Client: The target is a bacterial YCII-related domain-containing protein.

Target sequence: MRYLCLIYGTDAQTSHFSAQDMDRYIHEHLDYDAHLQALGKLVAAEALQPAGTAVTVRMRNDKLSVTDGPFVETSEQLGGFYVVKADSDEEALQLAAGIPSARFSSIEVRKAFSISDSGDQGSGP

Starting minibinder: SLEEEVRGMSREELLAFLRRALRGASNVADRLHILNAGYSYVALLAARGDIEEAERVYAEIREVSAE

Co-folded model of the target and the binder:
């Protein structure tokens, strides 16, 4: 089963890191990604540029609209994500808890829906 | 991709590239992407059986990162 782990936080959570703290934090993240990959549990992971660099795209009645910023303005902003493979909801929570940023940010864990996970007969596109 | 770009570099070119890129990095995402590319080079060395060189380059990347 695939789970999406959405990492929400604020710039203030790391703004006081020394260069050594930041280097350690970055390498903890790289080590965890390698650990998940070695277990065959990492589907994808990305750290995102700051939410202030986002743009929001809409198409309405064939008319393109582009606005600066994320769709949702919140006190905590999306900073990255993981897509992981887990055999249960309990395992997915344990994998998310191992993400280094879990110590000071919030991680929303959501199970992905997939037709291949349902044991589809393969009769459709 | 950064991984494809570093693949063709020599060790010396890689370290020079990482030093420049990390000096220009302004956030966590930039640093993660740059270092992930650097460590993909180490993974290629290990896959070719160049284990001692892989360990050497890994240590050199760690030193560059800590600068």
């Amino acid at each position: 089963m695939r789970y999406l782990c959405l990492i929400y936080g604020t710039d203030a959570q790391t703004s006081h890191f020394s260069a050594q703290d930041m280097d350690r934090y970055i390498h903890e993240h790289l080590d965890y990604d390698a650990h998940l990959q070695a277990l065959g549990k990492l589907v994808a992971a990305e750290a995102l540029q700051p939410a202030g660099t986002a743009v929001t795209v809409r198409m309405r009645n064939d008319k393109l609209s582009v606005t600066d910023g994320p769709f949702v303005e919140t006190s905590e902003q999306l900073g990255g994500f993981y897509v992981v493979k887990a055999d249960s909801d309990e395992e997915a929570l344990q994998l998310a808890a191992g993400i280094p940023s879990a110590r000071f940010s919030s991680i929303e864990v959501r199970k992905a829906f997939s037709i291949s996970d349902s044991g589809d007969q393969g009769s459709g596109p | 991709s950064l991984e494809e770009e570093v693949r063709g570099m020599s060790r010396e070119e890689l370290l020079a590239f990482l030093r420049r890129a990390l000096r220009g990095a302004s956030n966590v995402a930039d640093r993660l992407h740059i270092l992930n590319a650097g460590y993909s080079y180490v993974a290629l060395l290990a896959a070719r059986g160049d284990i001692e060189e892989a360990e050497r380059v890994y240590a050199e990347i760690r030193e560059v990162s800590a600068e």

Consultant: All structures and binding effects here are model predictions, so experiments might show something different.

Client: In the first trial, which better describes the binder's D30->S variant: stronger than the starting design, or weaker?

Consultant: Neither; it is predicted to bind about equivalently. Binder D30, in helix 3, hydrogen-bonds to Q49 in a target loop, while the shorter serine hardly reaches it. That bond seems to contribute little. The starting design remains the running best.

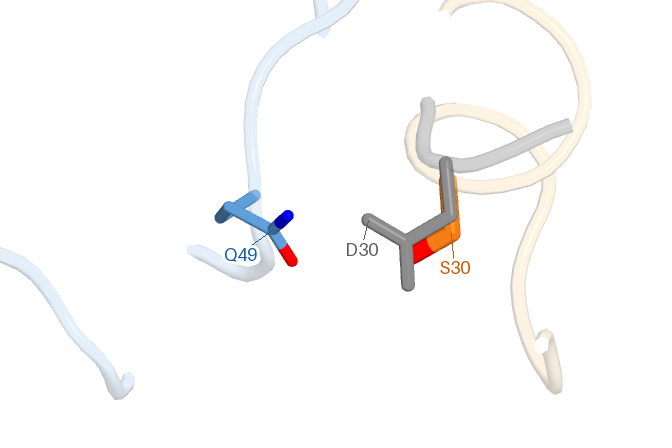
D30->S beside target Q49, with the old side chain gray, the new one orange and target residues blue. In every panel, a dashed line is a polar contact in that particular model; a bond that most other predictions lack is treated as absent in the text.

Client: Can you tell me whether R31->L damages the interface?

Consultant: Yes, predicted binding suffers greatly, so R31 stays. This helix 3 arginine rests against target I26. Leucine might seem a natural partner for isoleucine, but the variant has no reliably modelled binding position, so its contacts cannot explain the loss.

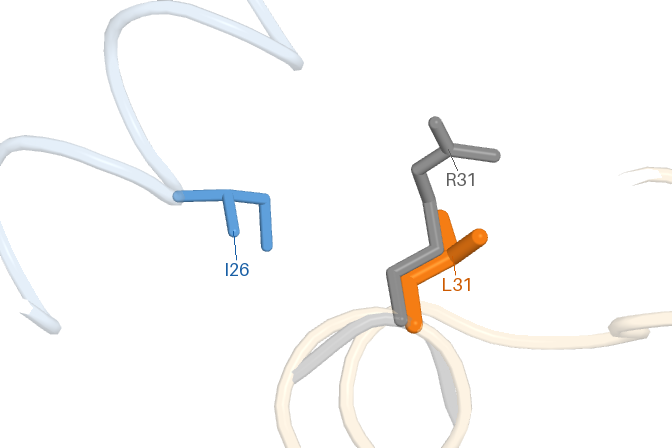
R31->L overlaid on the earlier design's pose, near target I26.

Client: I was wondering whether N27->L makes this a weaker binder.

Consultant: Not weaker, just about equivalent in the predictions. This binder loop residue trades a hydrogen bond to target Q49 for nonpolar contact with target P50. The two may be of similar value, or neither may matter much. The running best keeps N27.

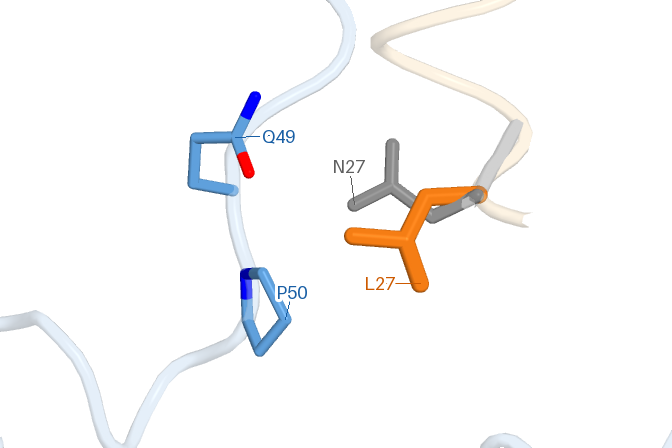
N27->L with target Q49 and P50.

Client: With V28->L, L32->E and N36->I together, is the binder stronger than the running best, or weaker?

Consultant: Much weaker, by prediction, and none is kept. In the running best, binder V28 lies against target M22, Y25 and I26, binder L32 meets target I26, H29 and L30, and binder N36 grazes target L30. The variant cannot be placed with confidence. Burying a charged glutamate among nonpolar side chains is a plausible cause, but this trial cannot separate the changes.

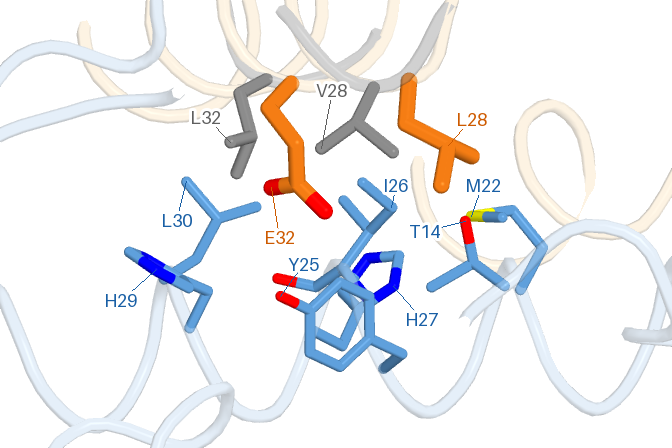
V28->L and L32->E overlaid on the earlier design's pose, near target M22, Y25, I26, H29 and L30.

Client: Would V28->F damage the interface?

Consultant: No, it is predicted to benefit binding, and F28 joins the running best. Like valine, this helix 3 phenylalanine touches target Y25 and I26, but it gives up M22 and reaches H29 and A47. The larger ring probably fills space between the target's helix and strand.

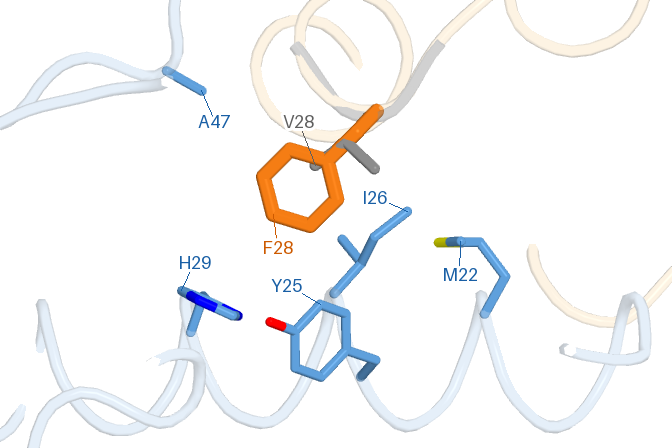
V28->F among target M22, Y25, I26, H29 and A47.

Client: Might S65->A make the binder weaker?

Consultant: Yes, it is predicted to be far weaker, so S65 stays. This serine in binder helix 4 hydrogen-bonds to target D23. Alanine lacks the hydroxyl, and no dependable bound arrangement emerges for the variant. The bond may help hold helix 4 against the target's helix.

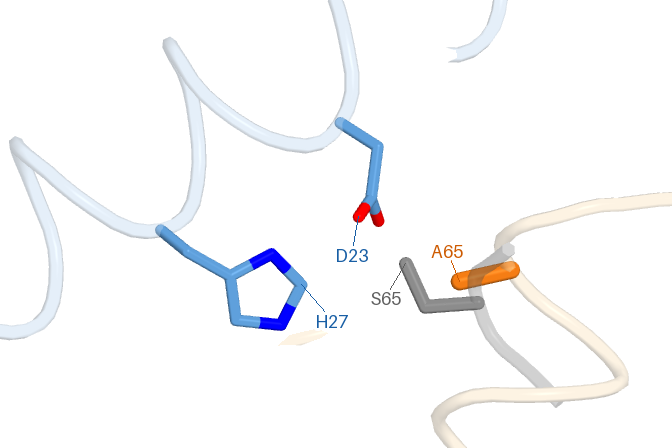
S65->A near target D23 and H27.

Client: Which describes L32->Y better: stronger than the running best, or weaker?

Consultant: Far stronger in the predictions, and Y32 is carried forward. The helix 3 leucine touches target I26 and L30. Tyrosine keeps both, adds target H29 and A47, and hydrogen-bonds to target D33. Its ring appears to suit the nonpolar patch while its hydroxyl reaches the acid at the edge. Binder A29 and H33 also gain contact with target Q49 and A47, respectively.

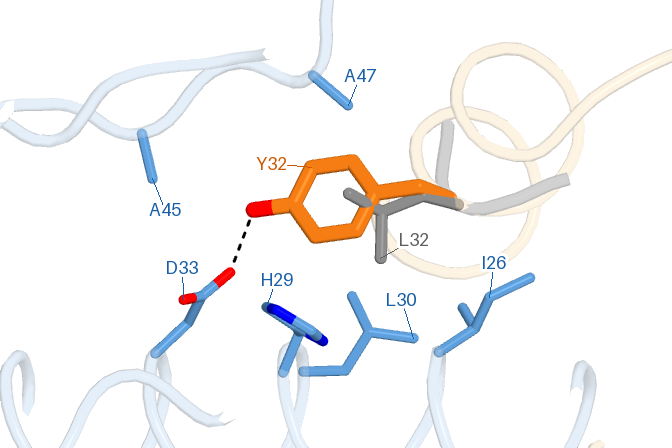
L32->Y with target I26, H29, L30, D33 and A47.

Client: Could you say whether D30->E harms the interface?

Consultant: No, binding is expected to hold about level. Glutamate keeps the hydrogen bond to target Q49 and also lies against that residue. Binder H33 shifts its packing from target A47 to E46 and bonds to the A47 backbone, while binder A29 loses target Q49. The reshuffle brings no clear gain, so D30 stays.

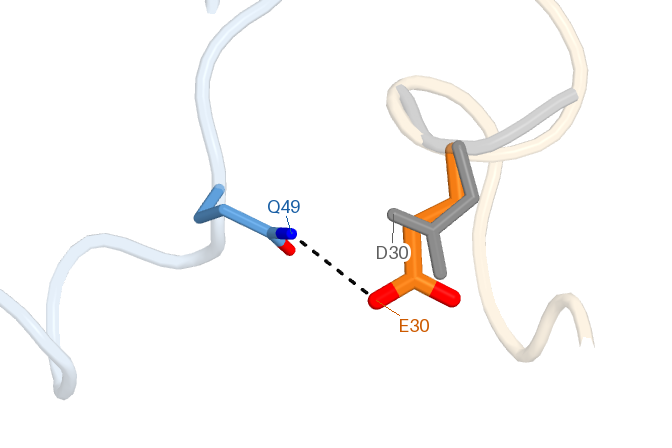
D30->E beside target Q49.

Client: I wonder whether N36->R, V57->A and E63->R together weaken the binder.

Consultant: It is predicted to be stronger, in fact, and all three enter the running best. Binder N36 only touches target L30. Arginine keeps that contact and reaches the target's strand, forming a salt bridge with E46 and a hydrogen bond to the A45 backbone. Binder Y32 also settles against target D33. Positions 57 and 63, in binder helix 4, make no lasting target contact before or after, so R36 is the likeliest contributor, though this trial does not isolate it.

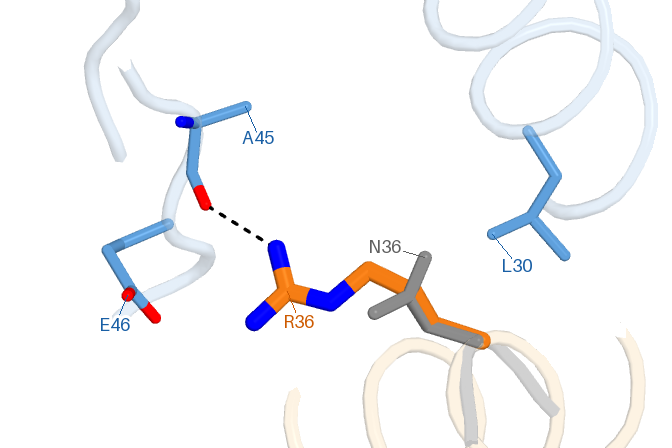
N36->R with target L30, A45 and E46.

Client: Is the Y39->W variant a stronger binder than the running best, or a weaker one?

Consultant: A weaker one, as modelled, so Y39 stays. This helix 3 tyrosine lies against target H27 and L30 and hydrogen-bonds to H27. Tryptophan touches both and adds target D31, but loses the bond. Packing of binder Y32 on target D33, and of binder L35 on target L30, also disappears, suggesting that the bulkier ring disturbs its neighbours.

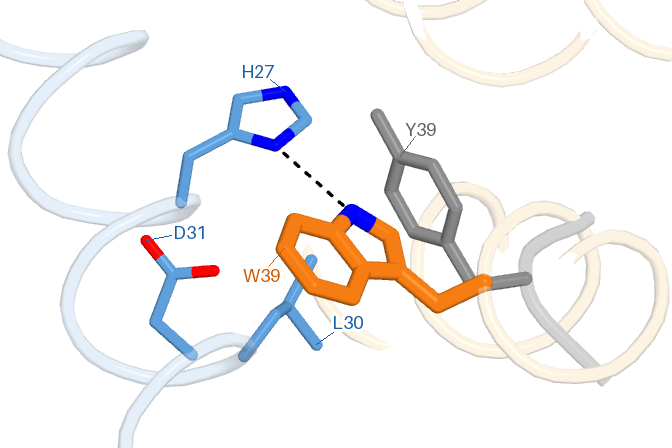
Y39->W near target H27, L30 and D31.

Client: Can you tell me whether L35->R damages the interface?

Consultant: Yes, predicted binding suffers badly, and L35 is retained. The helix 3 leucine sits against target L30, whereas arginine turns to target I26 and forms a salt bridge with D23. Meanwhile, binder S65 loses its bond to D23, and binder Y39 loses its hold on target H27. The new salt bridge seems to displace more useful contacts.

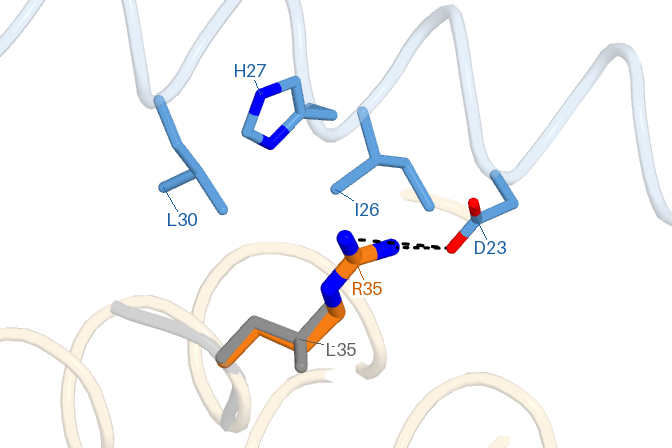
L35->R among target D23, I26, H27 and L30.

Client: Does R31->L, made now on the current running best, give a weaker binder?

Consultant: Yes, again far weaker by prediction, so R31 stays. Leucine touches target I26 as arginine does, but binder Y32 loses I26 and binder L35 loses target L30, while binder A29 gains target Q49. Arginine may support the surrounding packing or offer a favorable charge near target D23, but the contacts do not fully explain so large a drop.

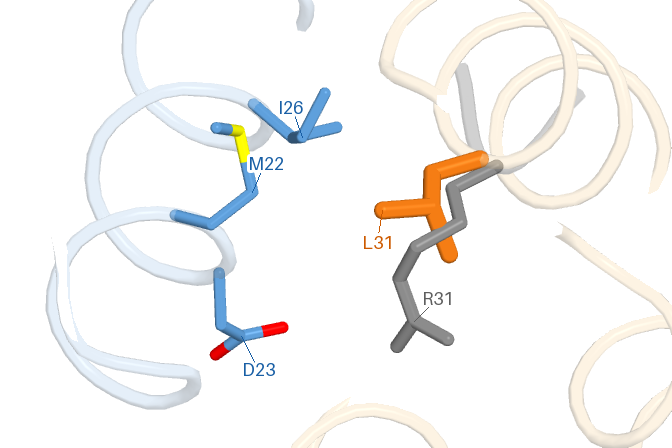
R31->L with target M22, D23 and I26.

Client: Taken together, do F28->M, S65->Q and A66->Q make a stronger binder or a weaker one?

Consultant: A much weaker one is predicted, and all three are dropped. Methionine keeps target Y25 and I26 and picks up M22, but loses H29 and A47. Binder Q65 still bonds to target D23 and adds H27, while Q66 loses alanine's faint touch on D23. Binder R31 and H33 gain contacts, but Y32 and L35 lose some packing and Y39 loses its bond to target H27. No single change can take the blame.

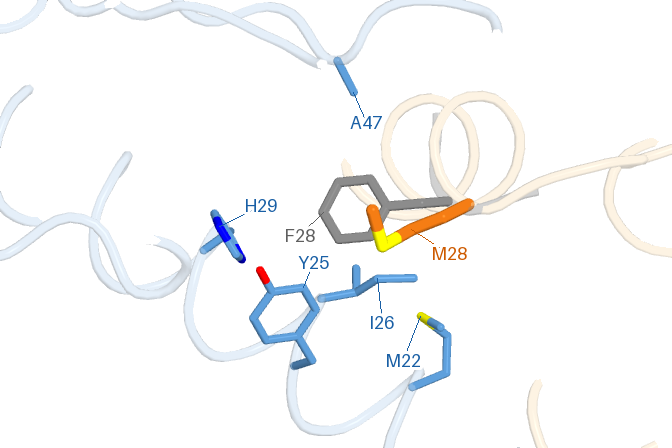
F28->M among target M22, Y25, I26, H29 and A47.

Client: Would R36->L harm the interface?

Consultant: Yes, binding is expected to suffer, so R36 stays. Leucine preserves the contact with target L30 but cannot make the salt bridge to E46 or the bond to the A45 backbone. Binder A29 gains target Q49, apparently too little to replace arginine's polar contacts.

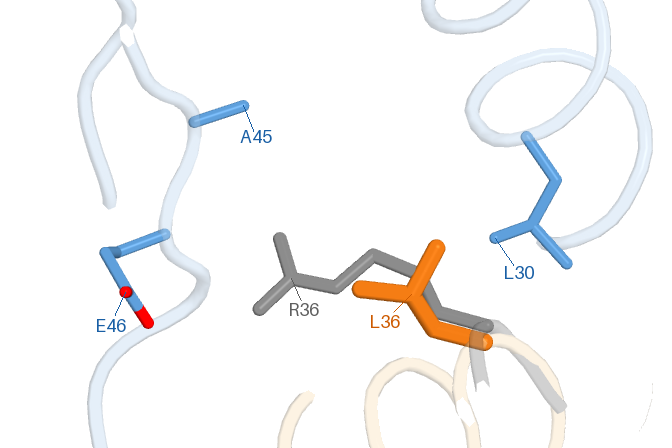
R36->L beside target L30, A45 and E46.

Client: I was wondering if R36->F makes the binder weaker.

Consultant: Yes, weaker in the predictions, and the running best is unchanged. Phenylalanine lies against target L30 and D33, and binder A29 again gains target Q49, but both links to the target's strand vanish. As with leucine, nonpolar surface seems a poor substitute for arginine's charged tip.

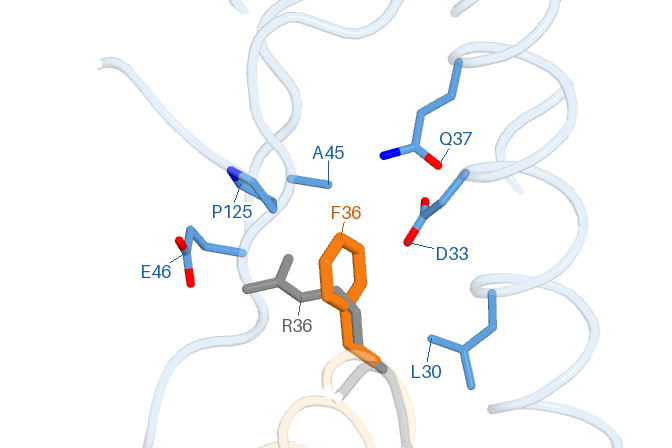
R36->F near target L30, D33, A45 and E46.

Client: Which better describes Y32->M, L35->Y and R36->N combined: stronger than the running best, or weaker?

Consultant: Far weaker, as computed, and none is carried forward. Methionine keeps most of tyrosine's packing but loses target D33. Binder Y35 leaves target L30 for H27 and D23, bonding to the latter, and binder N36 only brushes L30, without reaching the strand. Binder H33 and S65 lose their hydrogen bonds, although R31 and R62 gain salt bridges. The causes are entangled, but as with L35->R, position 35 engages target D23 while S65 lets go.

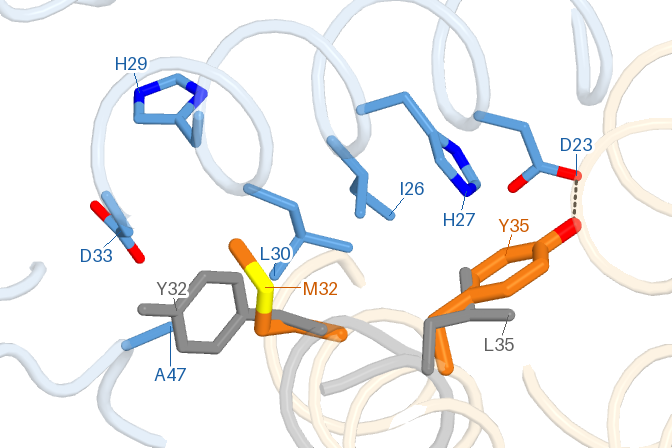
Y32->M and L35->Y with target D23, H27, L30 and D33.

Client: Could you tell me whether N27->I damages the interface?

Consultant: No, predicted binding holds about steady, and N27 stays. Like leucine earlier, isoleucine exchanges the hydrogen bond to target Q49 for contact with target P50, suggesting that this binder loop position accepts either chemistry.

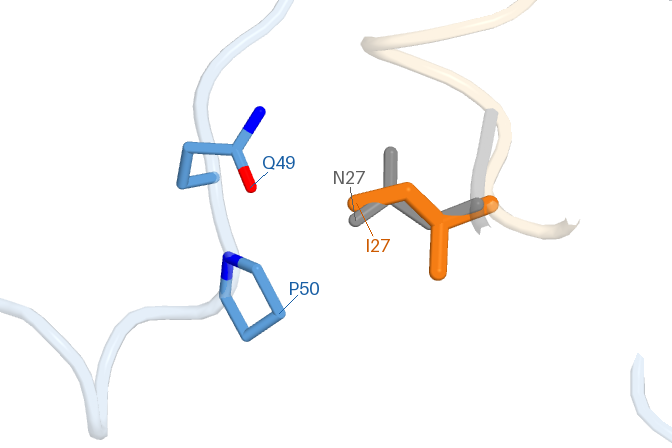
N27->I beside target Q49 and P50.

Client: Which design is best overall?

Consultant: The one carrying V28->F, L32->Y, N36->R, V57->A and E63->R. It is predicted to bind far better than the start, and its interface is modelled with confidence.

Final sequence: SLEEEVRGMSREELLAFLRRALRGASNFADRYHILRAGYSYVALLAARGDIEEAERAYAEIRRVSAE

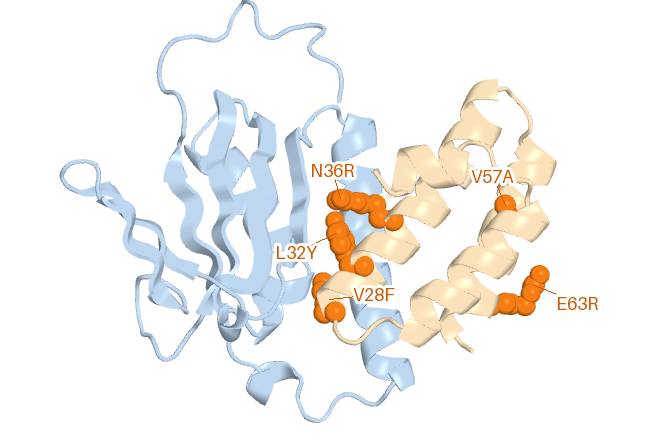
The final complex, with the target pale blue, the binder pale orange and side chains that differ from the start as orange spheres.

Client: What does this target want from a binder?

Consultant: The predictions favor a binder whose helix 3 covers the target's helix around I26 and L30 and reaches the adjoining strand. That calls for an aromatic ring at binder position 28, a tyrosine at 32 that bonds to target D33, and an arginine at 36 that engages target A45 and E46.

They also favor keeping binder R31 against target I26, a leucine at 35 against target L30, and the hydroxyls of binder Y39 and S65 for target H27 and D23, respectively. Binder A29, H33 and R62 contact the target too, but no trial changes them. Binder positions 27 and 30, facing the target's loop, tolerate the substitutions tried.

The predictions argue against leucine at binder position 31, tryptophan at 39, alanine at 65, purely nonpolar replacements for R36, and long polar side chains at 35 that may compete with S65 for target D23. They favor adding contacts while leaving the neighbouring ones intact.